# Tuning a helical minibinder against a Periweissella KH domain-containing protein

The starting design is a 93-residue minibinder that lays helices 1, 3 and 4 against a largely helical face of a KH domain-containing protein from Periweissella.

Target sequence, possibly one domain of the full protein: MNEEALKNLVCTIIKPLITKPNVMTVTLTESAANISCIVSVDSSDLGKLIGYGGTTIHAIRELIFSAHLSAGKKVYIEIEALKK

Starting binder: DEEDEEDDEEVRKILKELIEDLVDLIESIINGDEDTDEKLEKLNTKVVNIREKNKNSYKIRPLIALLLRLAQIVKESQQDAEDFRDVFIKIIN

Computed backbone of the complex, before any changes:
Amino acid sequence: MNEEALKNLVCTIIKPLITKPNVMTVTLTESAANISCIVSVDSSDLGKLIGYGGTTIHAIRELIFSAHLSAGKKVYIEIEALKK
Amino acid sequence: DEEDEEDDEEVRKILKELIEDLVDLIESIINGDEDTDEKLEKLNTKVVNIREKNKNSYKIRPLIALLLRLAQIVKESQQDAEDFRDVFIKIIN
Repeated sequence: MNEEALKNLVCTIIKPLITKPNVMTVTLTESAANISCIVSVDSSDLGKLIGYGGTTIHAIRELIFSAHLSAGKKVYIEIEALKK
Repeated sequence: DEEDEEDDEEVRKILKELIEDLVDLIESIINGDEDTDEKLEKLNTKVVNIREKNKNSYKIRPLIALLLRLAQIVKESQQDAEDFRDVFIKIIN
């Protein structure tokens, strides 16, 4: 698995969905079985990415998972707000 | 235990179908083809039909909304279309 490819996928999909893409960060942490992807966005963009009842973040996860870039590792994607 | 497994397969089938149409639109935009508006209309029509057939789907409705947002983004920016082409091709294989 190429971590840069997964990071690029996540950034490419999420950046155009938010109003403050310049402050967005993506942190990947890889272990033997898992890849954890934490996306930090401005607090004003958090709700846009989560969506009503979590429906938007679920759609984003399904889209990213369909790319199969993890080669047997489980990918976890979480969105969090940057502190002010 | 047995609920929603067929629903998940249907969600993936719909996703791949829509992504294939989105890639076709993206390539038309990148190549400067004259049929870009026709391909966008095809995508919109398909999305309307899918939304009507899946009114109660908690997974499909937000997914098609997301894909339509991405389609508009690539229509308005050739650079985003080029970036998305590489990403979306990996999704459909």

Target residues are always labelled as such below; all others belong to the binder. Helix 3 runs through the middle of the interface, with P62 on target T55, L63 on target A59, L66 among target L17, A59 and I60, and I73 on target P16. From helix 4, F84 covers target T12 and P16, V87 meets target L9, T12 and I13, and I91 reaches target L63 and A67. Helix 1 puts R12 on target F65 and L15 on target L63.

All structures and outcomes here come from a structural model, so they are likely but unverified by experiment. Each step modifies the incumbent, the best design so far, and only improvements are carried forward.

## Helix 3 and its neighbours

Step 1 is L66I+K90D. L66 sits among target L17, A59 and I60, while K90 only grazes target A5 and A67. The pair leaves a far weaker predicted binder, and the starting design stays. The variant cannot be placed reliably on the target. A β-branched isoleucine may fit the central patch poorly, or aspartate may unsettle helix 4, but the effects cannot be separated.

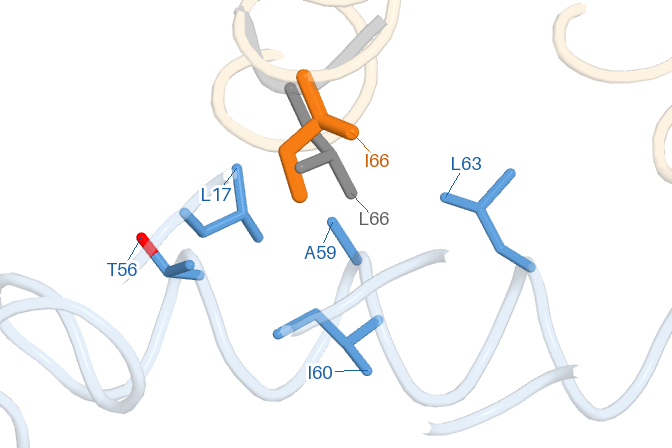
L66I beside target L17, T56, A59, I60 and L63, with the old side chain gray, the new one orange and target residues blue. These views use one predicted model apiece and draw its polar contacts as dashes; a bond that most other predictions lack is treated as absent in the text.

Step 2 is K59R, at a lysine that just brushes target H58. The sequence containing it is predicted to bind more tightly and becomes the incumbent. R59 forms a salt bridge with target E62. Since the charge is unchanged, the gain probably comes from the reach and hydrogen-bonding geometry of the guanidinium group.

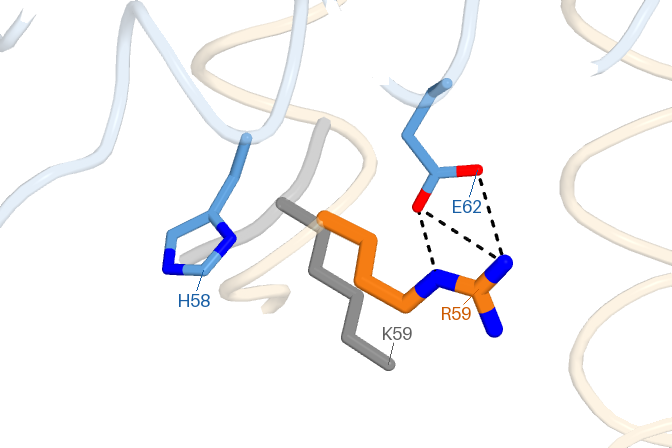
K59R with target H58 and E62.

Step 3 is R69M+L70H. R69 rests on target L17, and L70 lightly contacts target I13, L17 and L63. When you put both in, predicted affinity falls. M69 still meets target L17, and H70 lies against target I13 and hydrogen-bonds to its backbone, so the contacts alone don't explain the loss. Burying a polar histidine may cost more than the bond repays, or the arginine head group may matter.

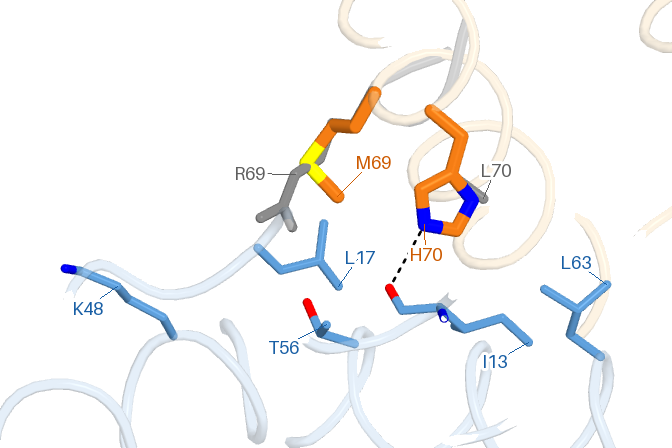
R69M+L70H with target I13, L17, K48, T56 and L63.

Step 4, I19L+L70V, revisits L70 together with I19, which skims target L63. It leaves an about equally good binder in the model and is not kept. Neither new residue holds a steady target contact. Elsewhere, gains such as D8 on target F65 may offset losses such as F84 on target T12.

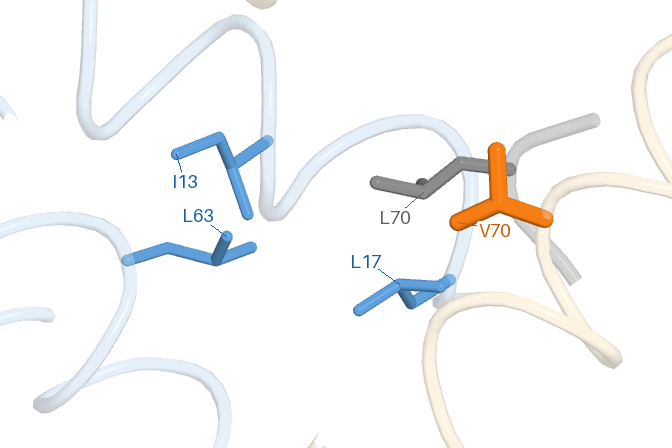
L70V with target I13, L17 and L63.

Step 5 is R59A+R69M, changing the arginines that bridge to target E62 and lean on target L17, respectively. This sequence is predicted to bind far more loosely, and no dependable binding mode emerges. Alanine cannot make the salt bridge, which is a plausible cause. However, R69M also appears in step 3 and may share the blame.

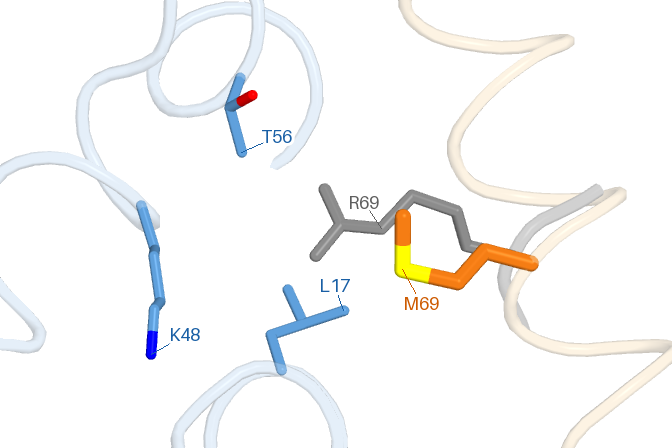
R69M with target L17, K48 and T56.

## Helix 4 and the target's N-terminal helix

Step 6 is R12E+F88Y. In the incumbent, R12 hydrogen-bonds to target H68 and F88 lies against target L63. With both substitutions in, computed affinity falls. E12 has no lasting contact, Y88 only grazes target I13 and L63, and F84 and I91 lose their hold on target P16 and L63, respectively. The added hydroxyl may displace helix 4 from a nonpolar surface, though the charge reversal could also contribute.

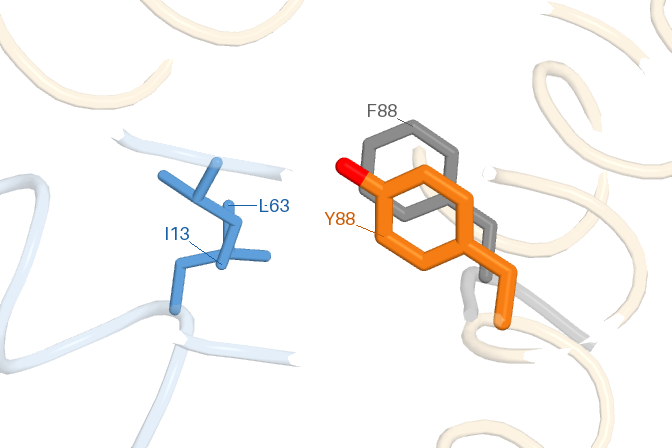
F88Y with target I13 and L63.

Step 7 is N56K+F84L. N56 is a loop residue with no regular target partner, and F84 covers target T12 and P16. The pair leaves a stronger predicted binder, and both substitutions carry forward. K56 stays unengaged and L84 keeps only target T12, but L63, L67 and L70 gain packing on target E62, L63 and L17, respectively. Perhaps the smaller leucine lets helix 3 settle closer, although an indirect effect of K56 is also possible.

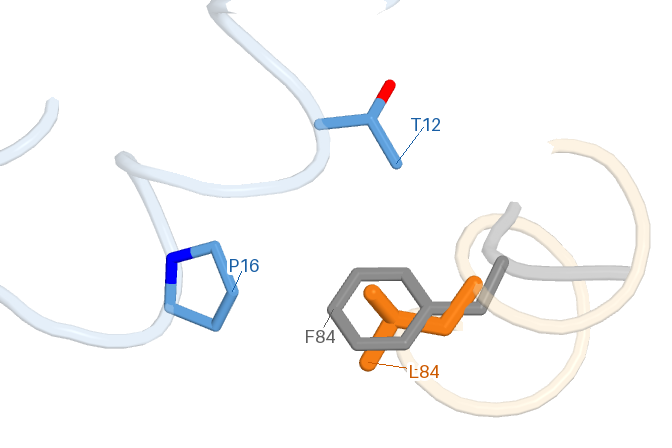
F84L with target T12 and P16.

Step 8 is R69V+L84S, at residues resting on target L17 and T12, respectively. The resulting sequence is expected to bind far more loosely, and the model finds no convincing placement for it. Both side chains become shorter and less favourable for a helix, and serine gives up leucine's nonpolar surface, so either could be responsible.

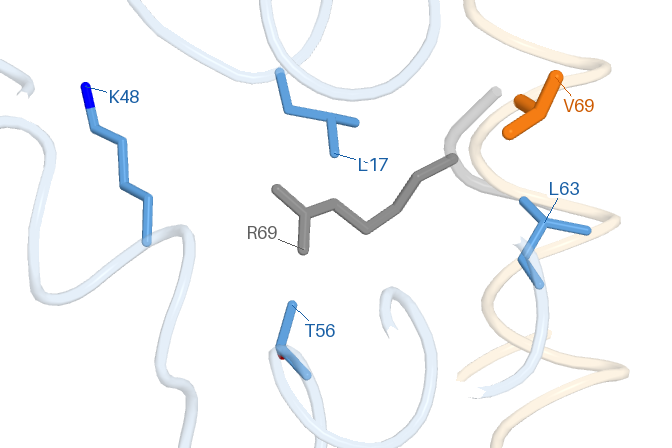
R69V laid onto the earlier design's pose, with target L17, K48, T56 and L63.

Step 9 is L63M+V87Y. Binder L63 contacts target A59 and E62, and V87 nestles against target L9, T12 and I13. When you introduce the pair, predicted affinity falls sharply. M63 adds target L63, while Y87 loses target I13. Such modest changes don't account for so large a drop, though tyrosine may simply be too bulky for the valine site.

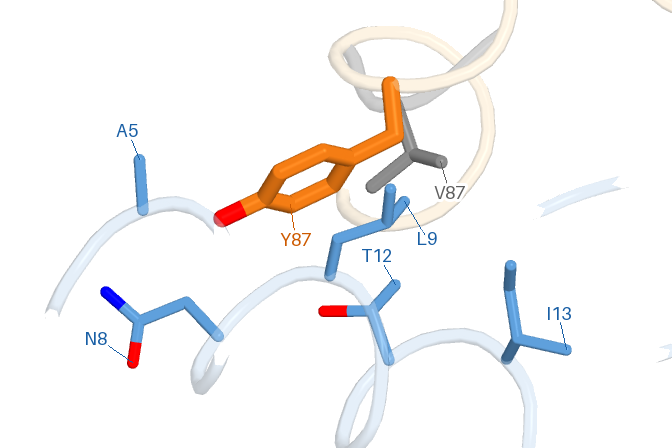
V87Y with target A5, N8, L9, T12 and I13.

## The rim of the interface

Step 10 is R12L+P62I. R12 now only skirts target F65, S66 and H68, and P62 touches target T55. The substitutions leave a stronger binder in the model, which takes over as incumbent. L12 packs against target S66 and L69, and I62 spans target T55, H58 and A59. D8 gains target F65 and L69, and Y58 hydrogen-bonds to target H58, although some packing is lost, including V87 on target I13. Both new residues plausibly help by covering more surface, and removing proline may also reshape the start of helix 3.

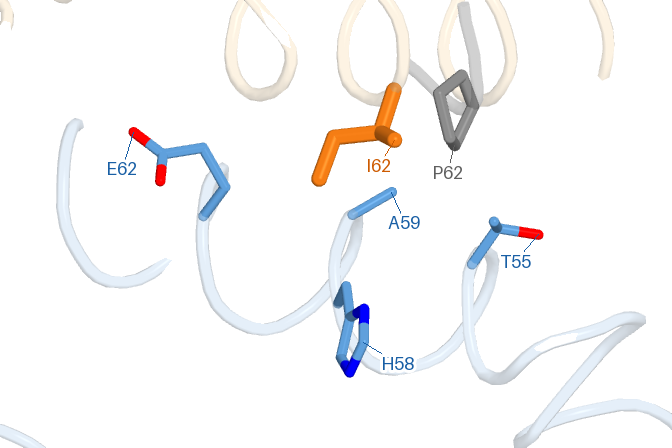
P62I with target T55, H58, A59 and E62.

Step 11 is L12I+F88E. L12 lies on target S66 and L69, and F88 now sits on target I13. The sequence carrying both is predicted to bind far more loosely, with no trustworthy pose to inspect. A carboxylate facing a hydrophobic side chain is the likelier cause, but L12I is not tested alone.

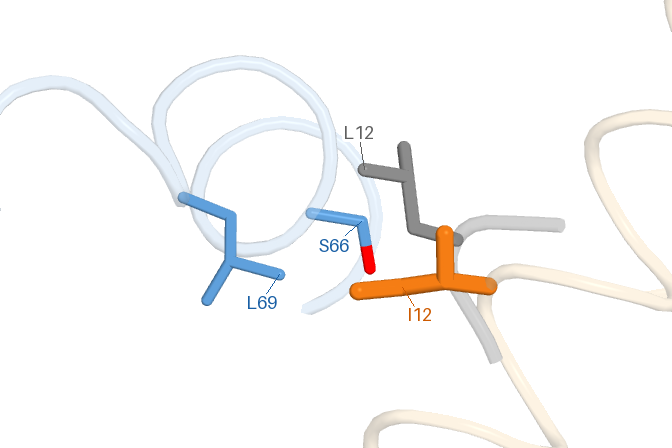
L12I laid onto the earlier design's pose, with target S66 and L69.

Step 12 is E9L+D80Y. E9 contacts target L69, and D80 scarcely reaches target P16. When you make these substitutions, predicted affinity rises, and both are kept. L9 retains target L69, Y80 lies across target K15 and P16, and L70 and L84 also pick up target P16. Leucine probably suits its nonpolar partner better than glutamate does, and an aromatic ring is a good match for proline and the aliphatic stem of lysine. Either or both may supply the gain.

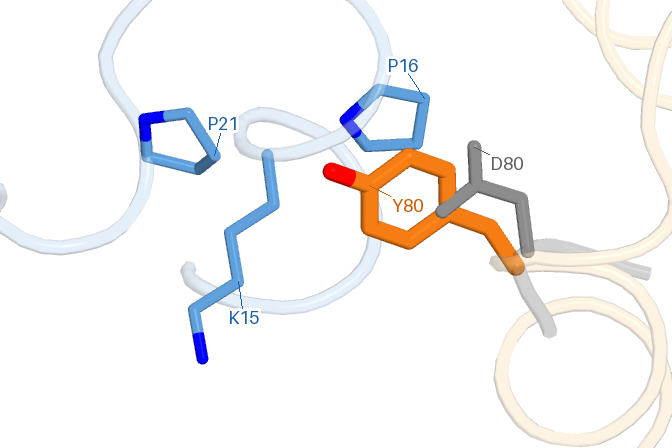
D80Y with target K15, P16 and P21.

## The central patch and its surroundings

Step 13 is L70E+F88M. L70 rests on target P16 and L17, and F88 on target I13. The pair leaves a far weaker predicted binder that has no well-defined docked position. Burying a charge at position 70 is probably costly, which would fit the loss with histidine and the tolerance of valine there. Removing the F88 ring may add to the damage.

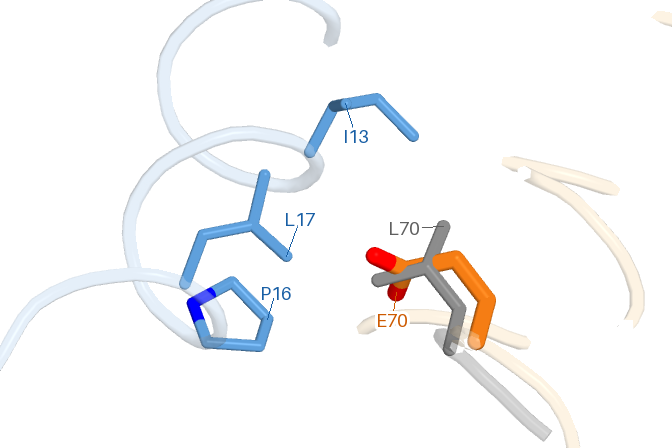
L70E laid onto the earlier design's pose, with target I13, P16 and L17.

Step 14 is L66F+D83E. L66 contacts target L17, A59, I60 and L63, while D83 brushes target T12. This sequence binds with about unchanged tightness in the model, so the incumbent stays. F66 extends to target I13 and E83 grazes target T12 and K15, but L70 loses target L17 and L84 loses target P16. The patch seems to accept a ring by redistributing its packing.

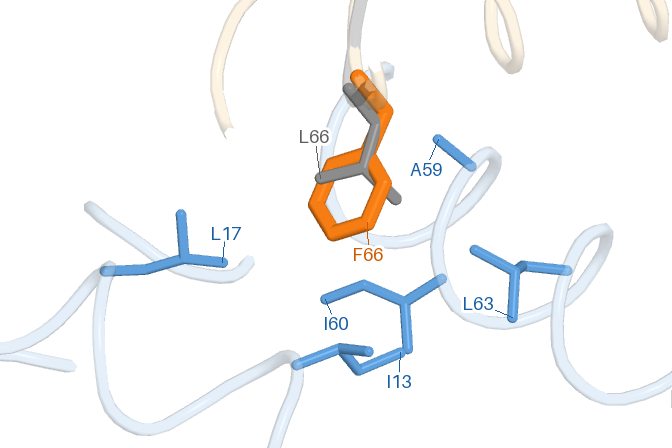
L66F with target I13, L17, A59, I60 and L63.

Step 15 is L40F, at a helix 2 position with no consistent target contact. When you put it in, predicted affinity holds, and it is not adopted. F40 is just as uninvolved with the target, which probably explains why little changes.

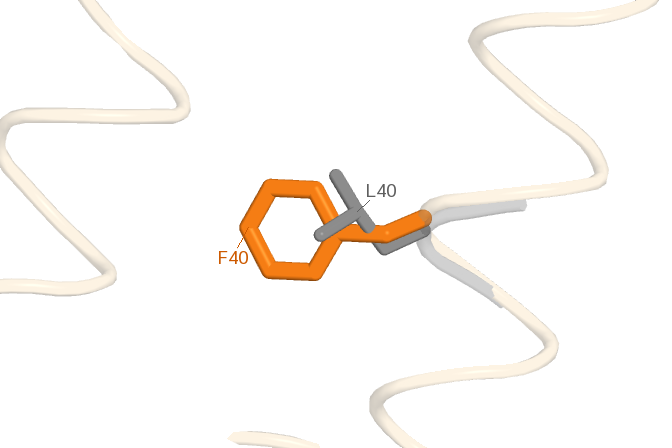
L40F, with no target residue close enough to draw.

Step 16 is R59M, at the arginine that both packs against target E62 and pairs with its charge. It leaves a weaker predicted binder. M59 lies against target H58 and E62 but forms no salt bridge, and D8, L9 and L12 all lose target L69. Because local packing survives this single substitution, the charged head group appears to be what matters.

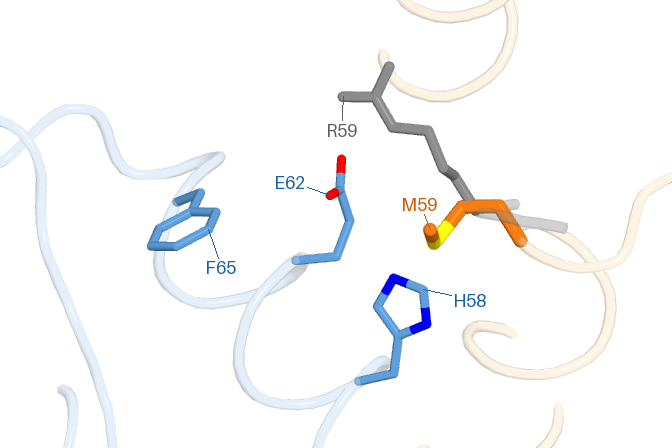
R59M with target H58, E62 and F65.

Step 17 is K13E+I73V. K13 has no stable target partner, and I73 sits on target P16. The sequence containing both is predicted to bind about as tightly as the incumbent, which stays. E13 remains unengaged and V73 only just reaches target P16. That contact may be dispensable because L70, Y80 and L84 also cover the proline.

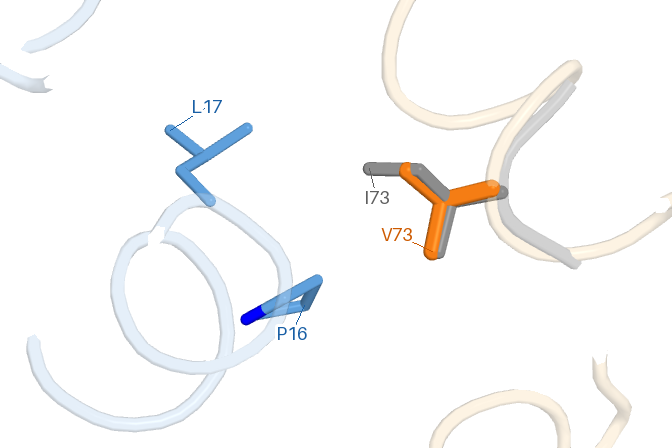
K13E+I73V at position 73, with target P16 and L17.

## The whole interface

The best design overall comes from step 12. It carries E9L+R12L+N56K+K59R+P62I+D80Y+F84L, has a confidently modelled interface, and is predicted to bind far better than the start.

Final binder: DEEDEEDDLEVLKILKELIEDLVDLIESIINGDEDTDEKLEKLNTKVVNIREKNKKSYRIRILIALLLRLAQIVKESQQYAEDLRDVFIKIIN

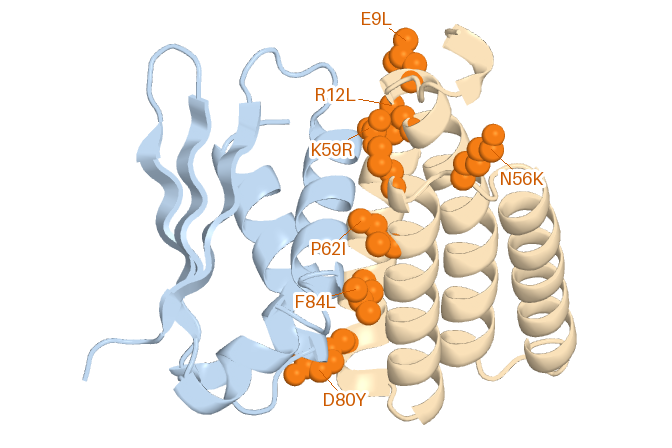
The final complex, with the target pale blue, the binder pale orange and side chains that differ from the start as orange spheres.

The predictions favor a nonpolar centre over target I13, P16, L17, A59, I60 and L63, supplied by binder L63, L66, L70 and F88. Phenylalanine at 66 and valine at 70 or 73 are tolerated without evident gain. Beside this centre, the best-isolated preference is arginine at 59, which bridges to target E62 and outperforms both lysine and methionine. R69, which lies on target L17 and hydrogen-bonds to target T56 in the final model, also looks worth keeping, although it is only ever replaced alongside another residue.

At the rim, the predictions favor leucines at 9 and 12 against target L69, isoleucine at 62 over target T55, H58 and A59, tyrosine at 80 on target K15 and P16, and leucine at 84 on target T12 and P16. They disfavor designs with polar or charged residues at 70, 84 or 88, a bulky ring at 87, or isoleucine at 66. These rim preferences and warnings all rest on paired substitutions, so each is less certain than the case for R59.